Researcher: A tryptophan on one helix marks this site on YafQ, a bacterial mRNA interferase.

The target is: MNSKQKKAKLPRKSDHTKQFEKDWVSLSHSGRYDMRALKNTMQLLTANDEPLPAEYKDHELNGEWADHRECHVGGDFLLIYRADDKEVVFVRAGTHSELF

The starting nanobody, numbered sequentially, is: QVQLQESGGGLVQAGGSLRLSCAASGSFSINGIAGWYRQAPGKQREFVAISFNESTAYAGSVKGRFTISRDNAKNTVYLQMNSLEPEDTAVYYCNVFNGLVDYWGQGTQVTVSA

Predicted starting complex, target first:
């Protein structure tokens, strides 16, 4: 995609919303979701070494979700977050129908 | 290399209780997502309990009998296991995830005799 020169970055400081905490325990209880894949995605975003790979379909959201990003943990399983160079805030996790 | 140490396992008769502890050492902190998993011989590792701050969840087979708790000052997570059944026999693993690193303990054996 871009030819921009990569620079060394520090891991982001991670944080999360109260709703993300609720989402996490609900998804874990369900047993129907790949929580390992969610952890891996969060590790990539927190480590901040590279942009997420293309298969995550990481993109900005608009409207009510301005300043948020969405990526695909797998299939219909989504992660909504905010991030800059220093921080990442995990906001929601779940299926498209649950989140929108 | 994992820096979580589980303790409190052992042999107990059905109906008994055990309290598992998982202490994190070094500069590592448990102020995040902590959980307990278990693996019986010949089976896949399965979810038991999870704590994310005030939010908790339990596997259906242990709900009402097991309680996860944490003491952030002691950097320790606990699993109180009551009304134990032979089917609870397994190696119990502690897991802590802080958004960057996913740590697992070495496991502690729990054996529940009939």
């Amino acid at each position: 995609m871009n030819s921009k020169q990569k620079k060394a970055k520090l891991p982001r400081k991670s944080d999360h919303t109260k709703q993300f905490e609720k989402d996490w325990v609900s998804l874990s209880h369900s047993g129907r979701y790949d929580m390992r894949a969610l952890k891996n995605t969060m590790q990539l975003l927190t480590a901040n070494d590279e942009p997420l790979p293309a298969e995550y379909k990481d993109h900005e959201l608009n409207g009510e979700w301005a300043d948020h990003r969405e990526c695909h943990v797998g299939g219909d399983f989504l992660l909504i977050y905010r991030a800059d160079d220093k921080e990442v805030v995990f906001v929601r996790a779940g299926t498209h129908s649950e989140l929108f | 290399q994992v820096q979580l140490q589980e303790s409190g396992g052992g042999l107990v008769q059905a109906g008994g209780s055990l309290r598992l502890s998982c202490a994190a050492s070094g500069s590592f902190s448990i102020n995040g997502i902590a959980g307990w998993y278990r693996q019986a011989p010949g089976k896949q590792r399965e979810f038991v309990a999870i704590s994310f701050n005030e939010s908790t969840a339990y596997a259906g087979s242990v709900k009402g009998r097991f309680t996860i708790s944490r003491d952030n000052a002691k950097n320790t997570v606990y699993l109180q296991m009551n009304s134990l059944e032979p089917e609870d026999t397994a190696v119990y693993y502690c897991n802590v995830f802080n958004g960057l690193v996913d740590y697992w303990g070495q496991g502690t054996q729990v054996t529940v005799s009939a």

How do they meet?

Modeller: All structures and binding changes here are predictions, not measurements. That tryptophan, target Trp24, touches binder Ile33 in CDR1, Ile50 and Phe52 in CDR2, and Phe97 in CDR3. CDR2 follows the helix carrying Trp24, while CDR3 covers target Lys39 to Ala47. Each trial mutates the parent sequence, the best design so far.

Researcher: What is the binding consequence of Asn98Asp?

Modeller: Essentially unaltered predicted binding, so it is not kept. Either side chain at this CDR3 position only grazes target Ser14, leaving the new charge without an evident partner.

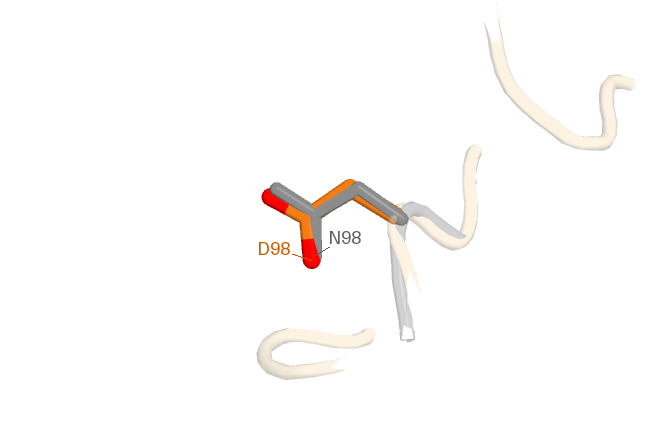
Asn98Asp, with the old side chain gray and the new one orange; target residues, blue in close-ups, are too distant to appear. Here and below, any dashes link polar atoms that lie close in one sampled model; the description keeps to bonds found in a majority of the models.

Researcher: How would Ser55Lys with Gly99Arg change the interaction?

Modeller: They are predicted to weaken it greatly, and both are dropped. In the parent, Ser55 in CDR2 rests on target Val25, and the backbone of Gly99 in CDR3 hydrogen-bonds to target Thr46. The variant has no reliable pose. Either long, positive side chain might crowd a place held by a small residue.

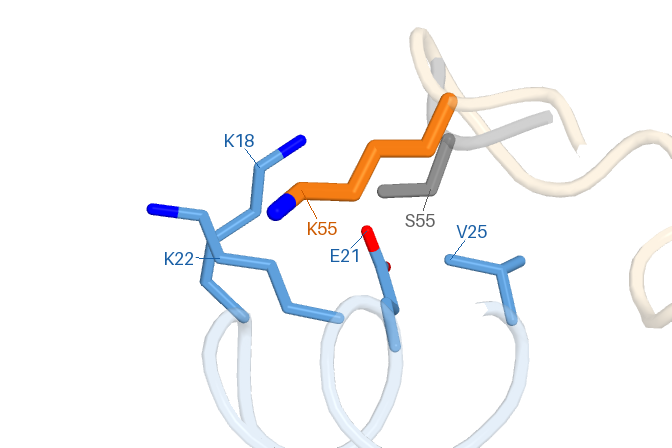
Ser55Lys laid onto the parent's pose, with target Lys18, Glu21, Lys22 and Val25.

Researcher: Do Phe52Lys and Asn95Tyr give the target a stronger partner?

Modeller: No, a far weaker one is predicted, with no dependable placement, so the parent stays. Phe52 lies against target His16, Phe20, Glu21 and Trp24, and Asn95 in CDR3 hydrogen-bonds to target Lys39. Lysine seems a poor substitute for a ring in that largely aromatic patch, though the two effects cannot be separated.

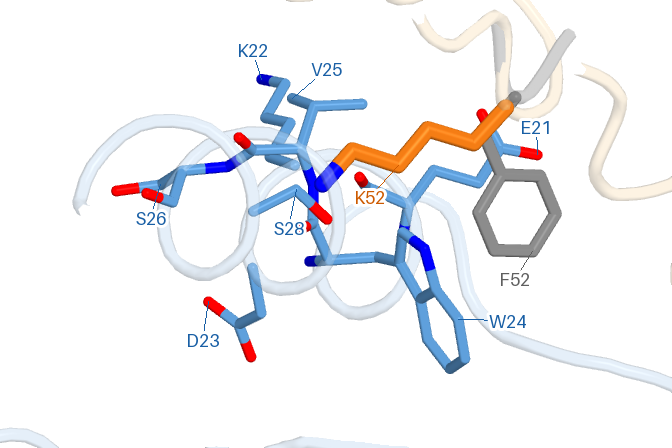
Phe52Lys laid onto the parent's pose, with target residues including Glu21, Trp24 and Val25.

Researcher: How does Asn95Trp look for binding?

Modeller: Promising: predicted binding improves, and this becomes the parent. The hydrogen bond to target Lys39 gives way to packing against Lys39 and Trp24. Binder Asp102 gains a hydrogen bond to target Gln43, while Ile50 and Phe97 lose touch with Trp24. The broad indole ring probably covers the lysine's hydrocarbon stretch better than asparagine can.

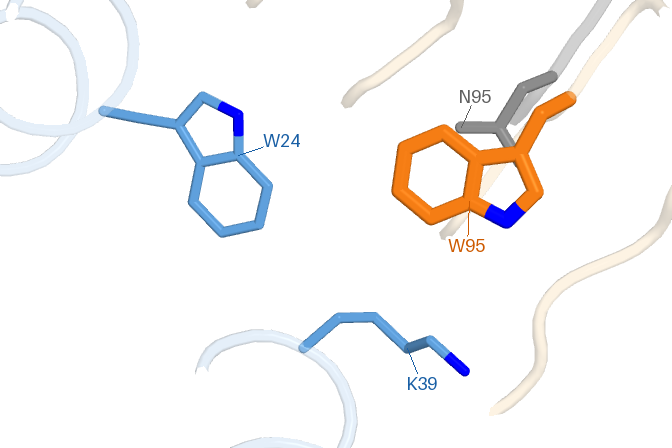
Asn95Trp with target Trp24 and Lys39.

Researcher: What follows from Asn53Asp with Leu100Ile?

Modeller: Greatly reduced predicted binding, and neither is kept. Asn53 in CDR2 hydrogen-bonds to target Glu21, which aspartate might repel. Leu100 in CDR3 nestles against target Pro11, Thr46 and Ala47, its backbone bonding to Gln43, and isoleucine's earlier branch might spoil that fit. Without a trustworthy pose, both explanations are tentative.

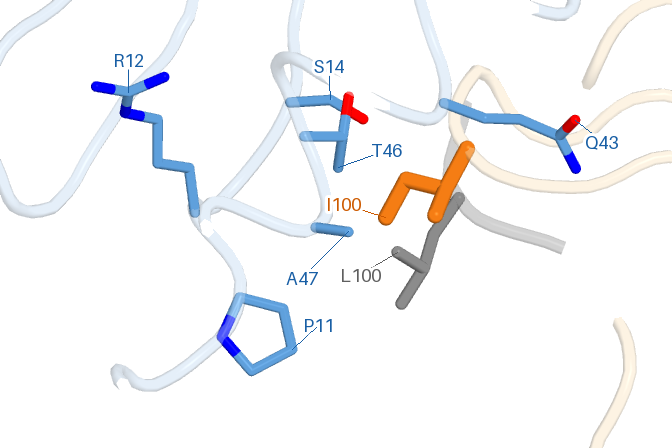
Leu100Ile laid onto the parent's pose, with target residues including Pro11, Gln43, Thr46 and Ala47.

Researcher: How would Phe97Trp with Gly99Asn affect the interaction?

Modeller: They would weaken it sharply in the model, so the parent stands. Phe97 fits against target Lys39, Met42 and Gln43, near Gly99's bond to Thr46. Enlarging both may overfill this part of the interface, but the variant's placement is too uncertain to tell.

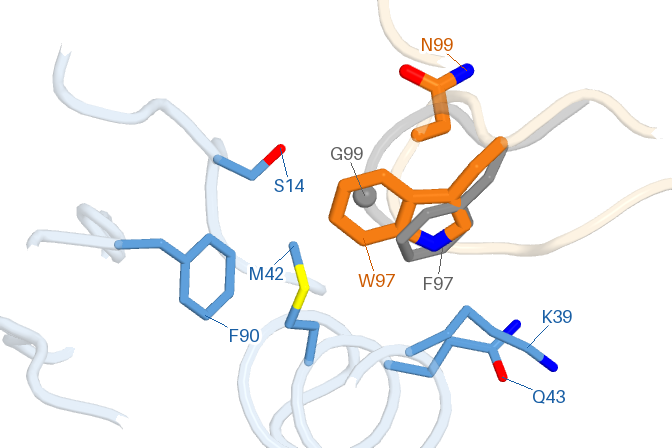
Phe97Trp and Gly99Asn laid onto the parent's pose, with target residues including Lys39, Met42 and Gln43.

Researcher: Do Asn53Gly and Gly99Asn make a stronger partner?

Modeller: No, a weaker one is predicted, and it is set aside. Gly53 gives up the hydrogen bond to target Glu21, and Asn99 loses the one to Thr46. Binder Phe97 leaves Met42 and Gln43 for Trp24, Leu100 leaves Pro11, and Ile50 picks up Val25 and Ser28. That pattern suggests CDR3 is unsettled.

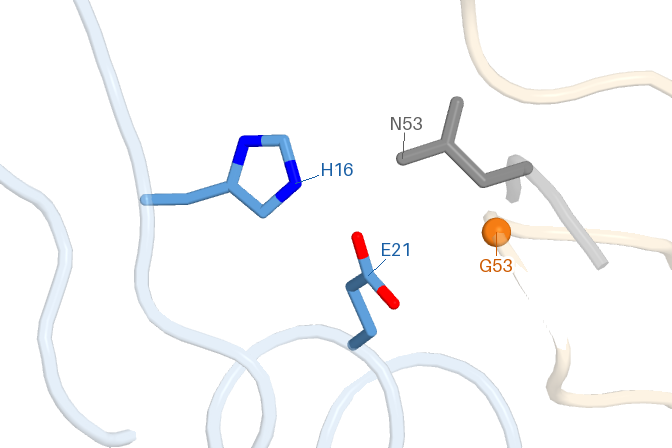
Asn53Gly with target His16 and Glu21.

Researcher: How does Asn53Gly look alongside Ser55Asn?

Modeller: Favorable: computed binding improves, and both are carried forward. Gly53 again only brushes target Glu21, while Asn55 keeps the contact with Val25 and extends to Lys22. Neither is isolated, but the Glu21 hydrogen bond appears dispensable, which points to Gly99Asn as the liability in the previous trial.

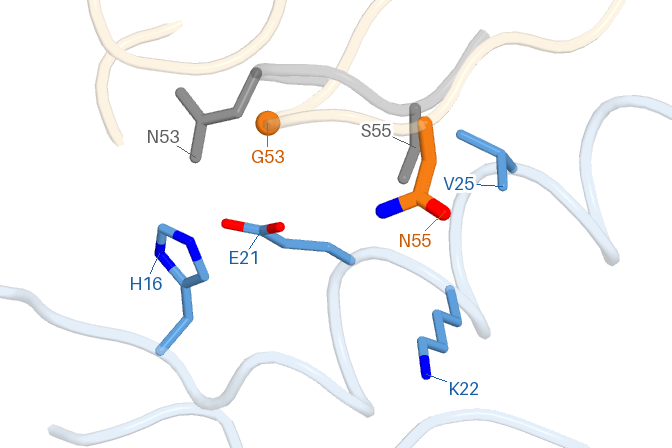
Ser55Asn and Asn53Gly with target His16, Glu21, Lys22 and Val25.

Researcher: What is the consequence of Phe52Tyr with Tyr58Thr?

Modeller: Much poorer predicted binding, with no convincing pose, and both are discarded. Tyrosine adds a hydroxyl that may find neither room nor a partner where Phe52 meets target Phe20 and Trp24. Tyr58 in CDR2 bonds to target His29 through its backbone, which threonine could do in principle, but it may still share the blame.

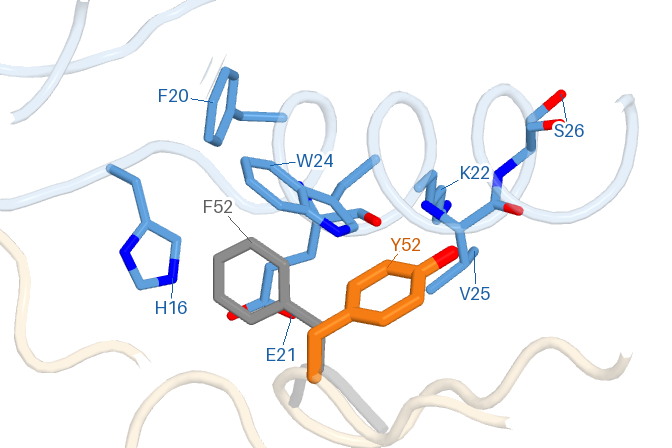
Phe52Tyr laid onto the parent's pose, with target residues including His16, Phe20, Glu21 and Trp24.

Researcher: How would Ala59Leu change the interaction?

Modeller: It likely wouldn't, by the prediction, so alanine stays. Neither residue at this CDR2 position makes lasting contact with the target, so the extra hydrophobic surface seems to go unused.

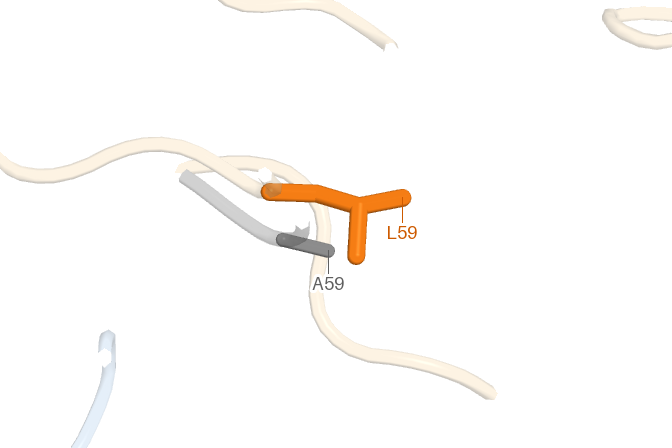
Ala59Leu, with no target residue close enough to draw.

Researcher: Does Ala57Phe give a stronger partner?

Modeller: No, the model expects a much weaker one, and it is dropped. Ala57 in CDR2 tucks against target Val25 and His29. The variant cannot be placed reliably, but this lone mutation suggests that a space suited to a methyl group cannot take a phenyl ring.

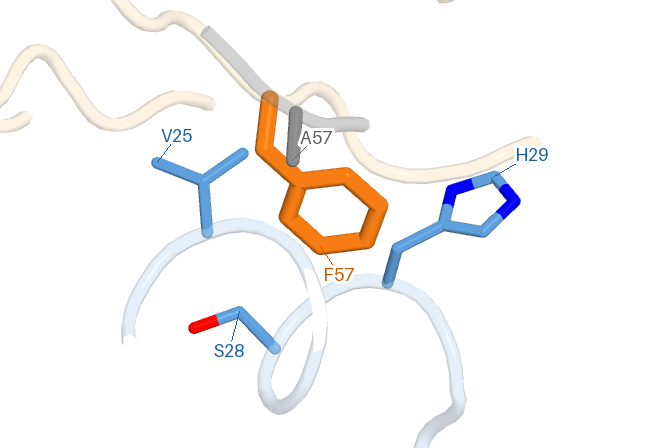
Ala57Phe laid onto the parent's pose, with target Val25, Ser28 and His29.

Researcher: How does Val101Ser look?

Modeller: Unremarkable, with predicted binding about unchanged, so valine remains. Both residues at this CDR3 position merely skim target Gln43, which probably explains why polarity matters little here.

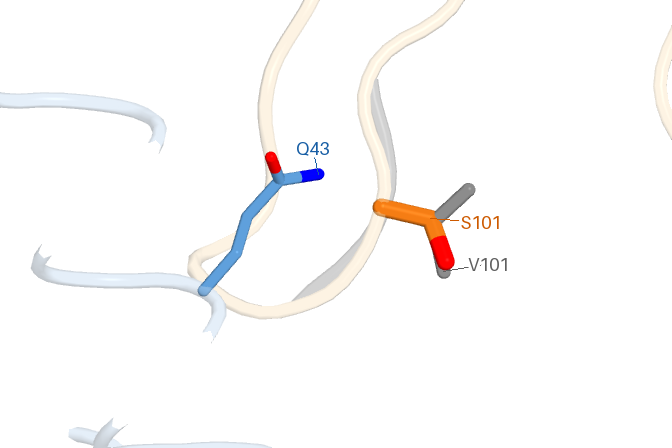
Val101Ser with target Gln43.

Researcher: What do Tyr58Lys and Val101Pro do to binding?

Modeller: They reduce it in the prediction, and neither is kept. Lys58 loses the backbone hydrogen bond to target His29, Pro101 still only skims Gln43, and binder Ile50 regains Trp24. The lost bond could be responsible, as could proline constraining the backbone beside Leu100.

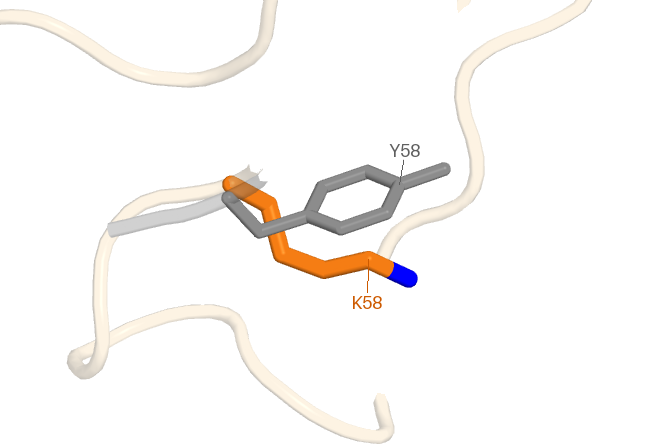
Tyr58Lys, with no target residue close enough to draw.

Researcher: How would Phe52Tyr with Gly99Lys change the interaction?

Modeller: They are expected to weaken it severely, leaving the parent in place. No credible pose emerges. The mutations alter both the ring against target Trp24 and the glycine bonded to Thr46. Each position also features in other large losses, so either could account for this one.

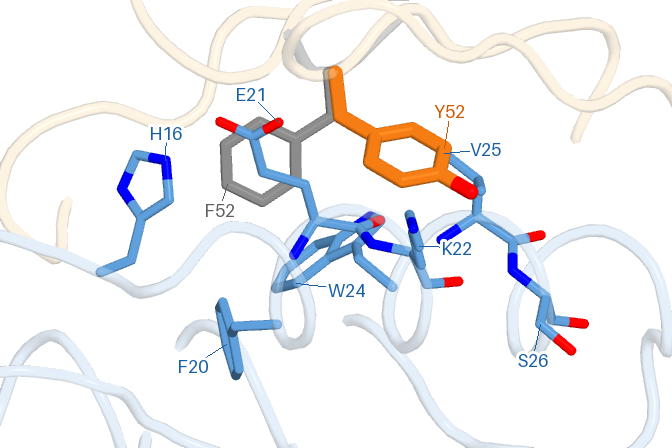
Phe52Tyr laid onto the parent's pose, with target residues including His16, Phe20, Glu21 and Trp24.

Researcher: Do Gly32Ala and Gly99Asn make a stronger partner?

Modeller: No, a weaker one in the model, so both are dropped. Position 32 in CDR1 has no persistent target contact either way, while Asn99 again loses Thr46. Binder Trp95 lets go of target Lys39 and Phe47 of Ser28. Phe97 trades Met42 for Trp24, as Leu100 reaches Met42 and Asn31 reaches His16. The recurring CDR3 disturbance suggests that position 99 needs glycine's smallness or flexibility.

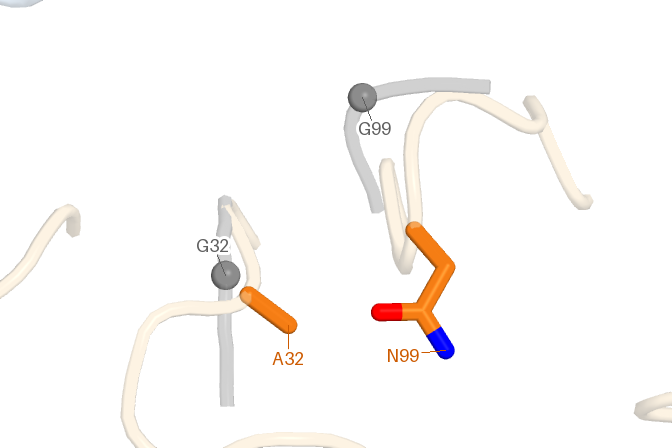
Gly99Asn and Gly32Ala, with the parent laid onto the new pose and no target residue close enough to draw.

Researcher: How does Gly32Val with Asn98Asp look?

Modeller: Promising: predicted binding improves, and both are kept. Val32, like the glycine, makes no steady target contact, and Asp98 still only grazes target Ser14, so the contacts do not explain the gain. Asn98Asp alone is neutral in the starting design, hinting that valine or the combination matters, perhaps through loop shape.

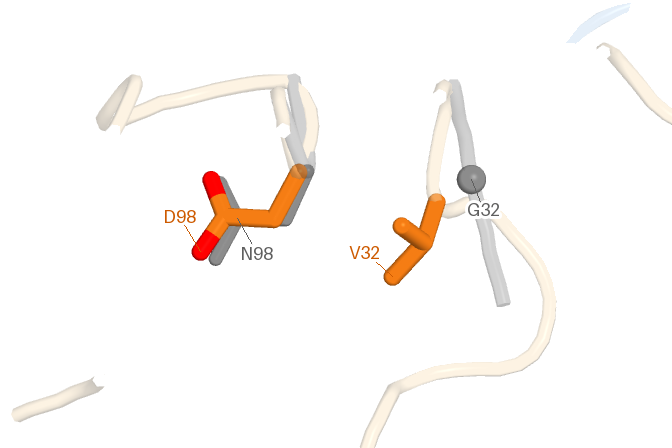
Asn98Asp and Gly32Val, with no target residue close enough to draw.

Researcher: Which design is best overall?

Modeller: The one carrying Gly32Val, Asn53Gly, Ser55Asn, Asn95Trp and Asn98Asp. It is predicted to bind far better than the start, with a confidently modelled interface.

Its sequence is: QVQLQESGGGLVQAGGSLRLSCAASGSFSINVIAGWYRQAPGKQREFVAISFGENTAYAGSVKGRFTISRDNAKNTVYLQMNSLEPEDTAVYYCWVFDGLVDYWGQGTQVTVSA

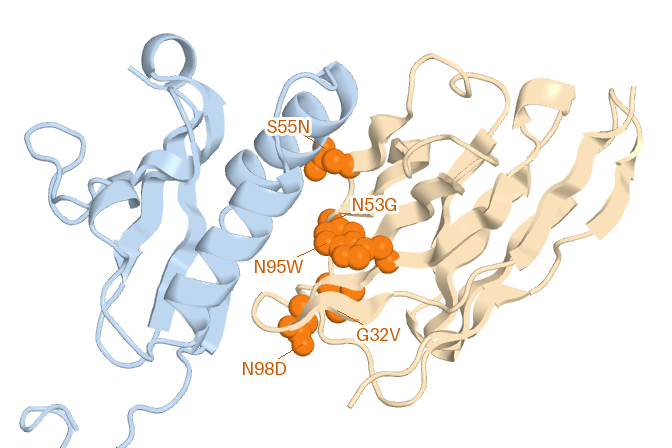
The final complex, with the target pale blue, the binder pale orange and the mutated side chains as orange spheres.

Researcher: What does this target want from a binder?

Modeller: Around target Trp24, the predictions favor hydrophobic cover from binder Ile33 and Phe52, with the latter also meeting His16, Phe20 and Glu21. Along that helix, they favor a small Ala57 against Val25 and His29, and Asn55 reaching Lys22, accompanied by Gly53.

At target Lys39, they favor aromatic packing from Trp95 and Phe97, plus a salt bridge from Asp102. Leu100 supplies an aliphatic side chain for target Pro11, Thr46 and Ala47, while the backbones of Gly99 and Leu100 bond to Thr46 and Gln43. Val32 with Asp98 is favored for unclear reasons.

The predictions argue against bulk at binder position 57. They also caution against replacing Phe52 or Gly99, although those positions only ever change alongside other mutations.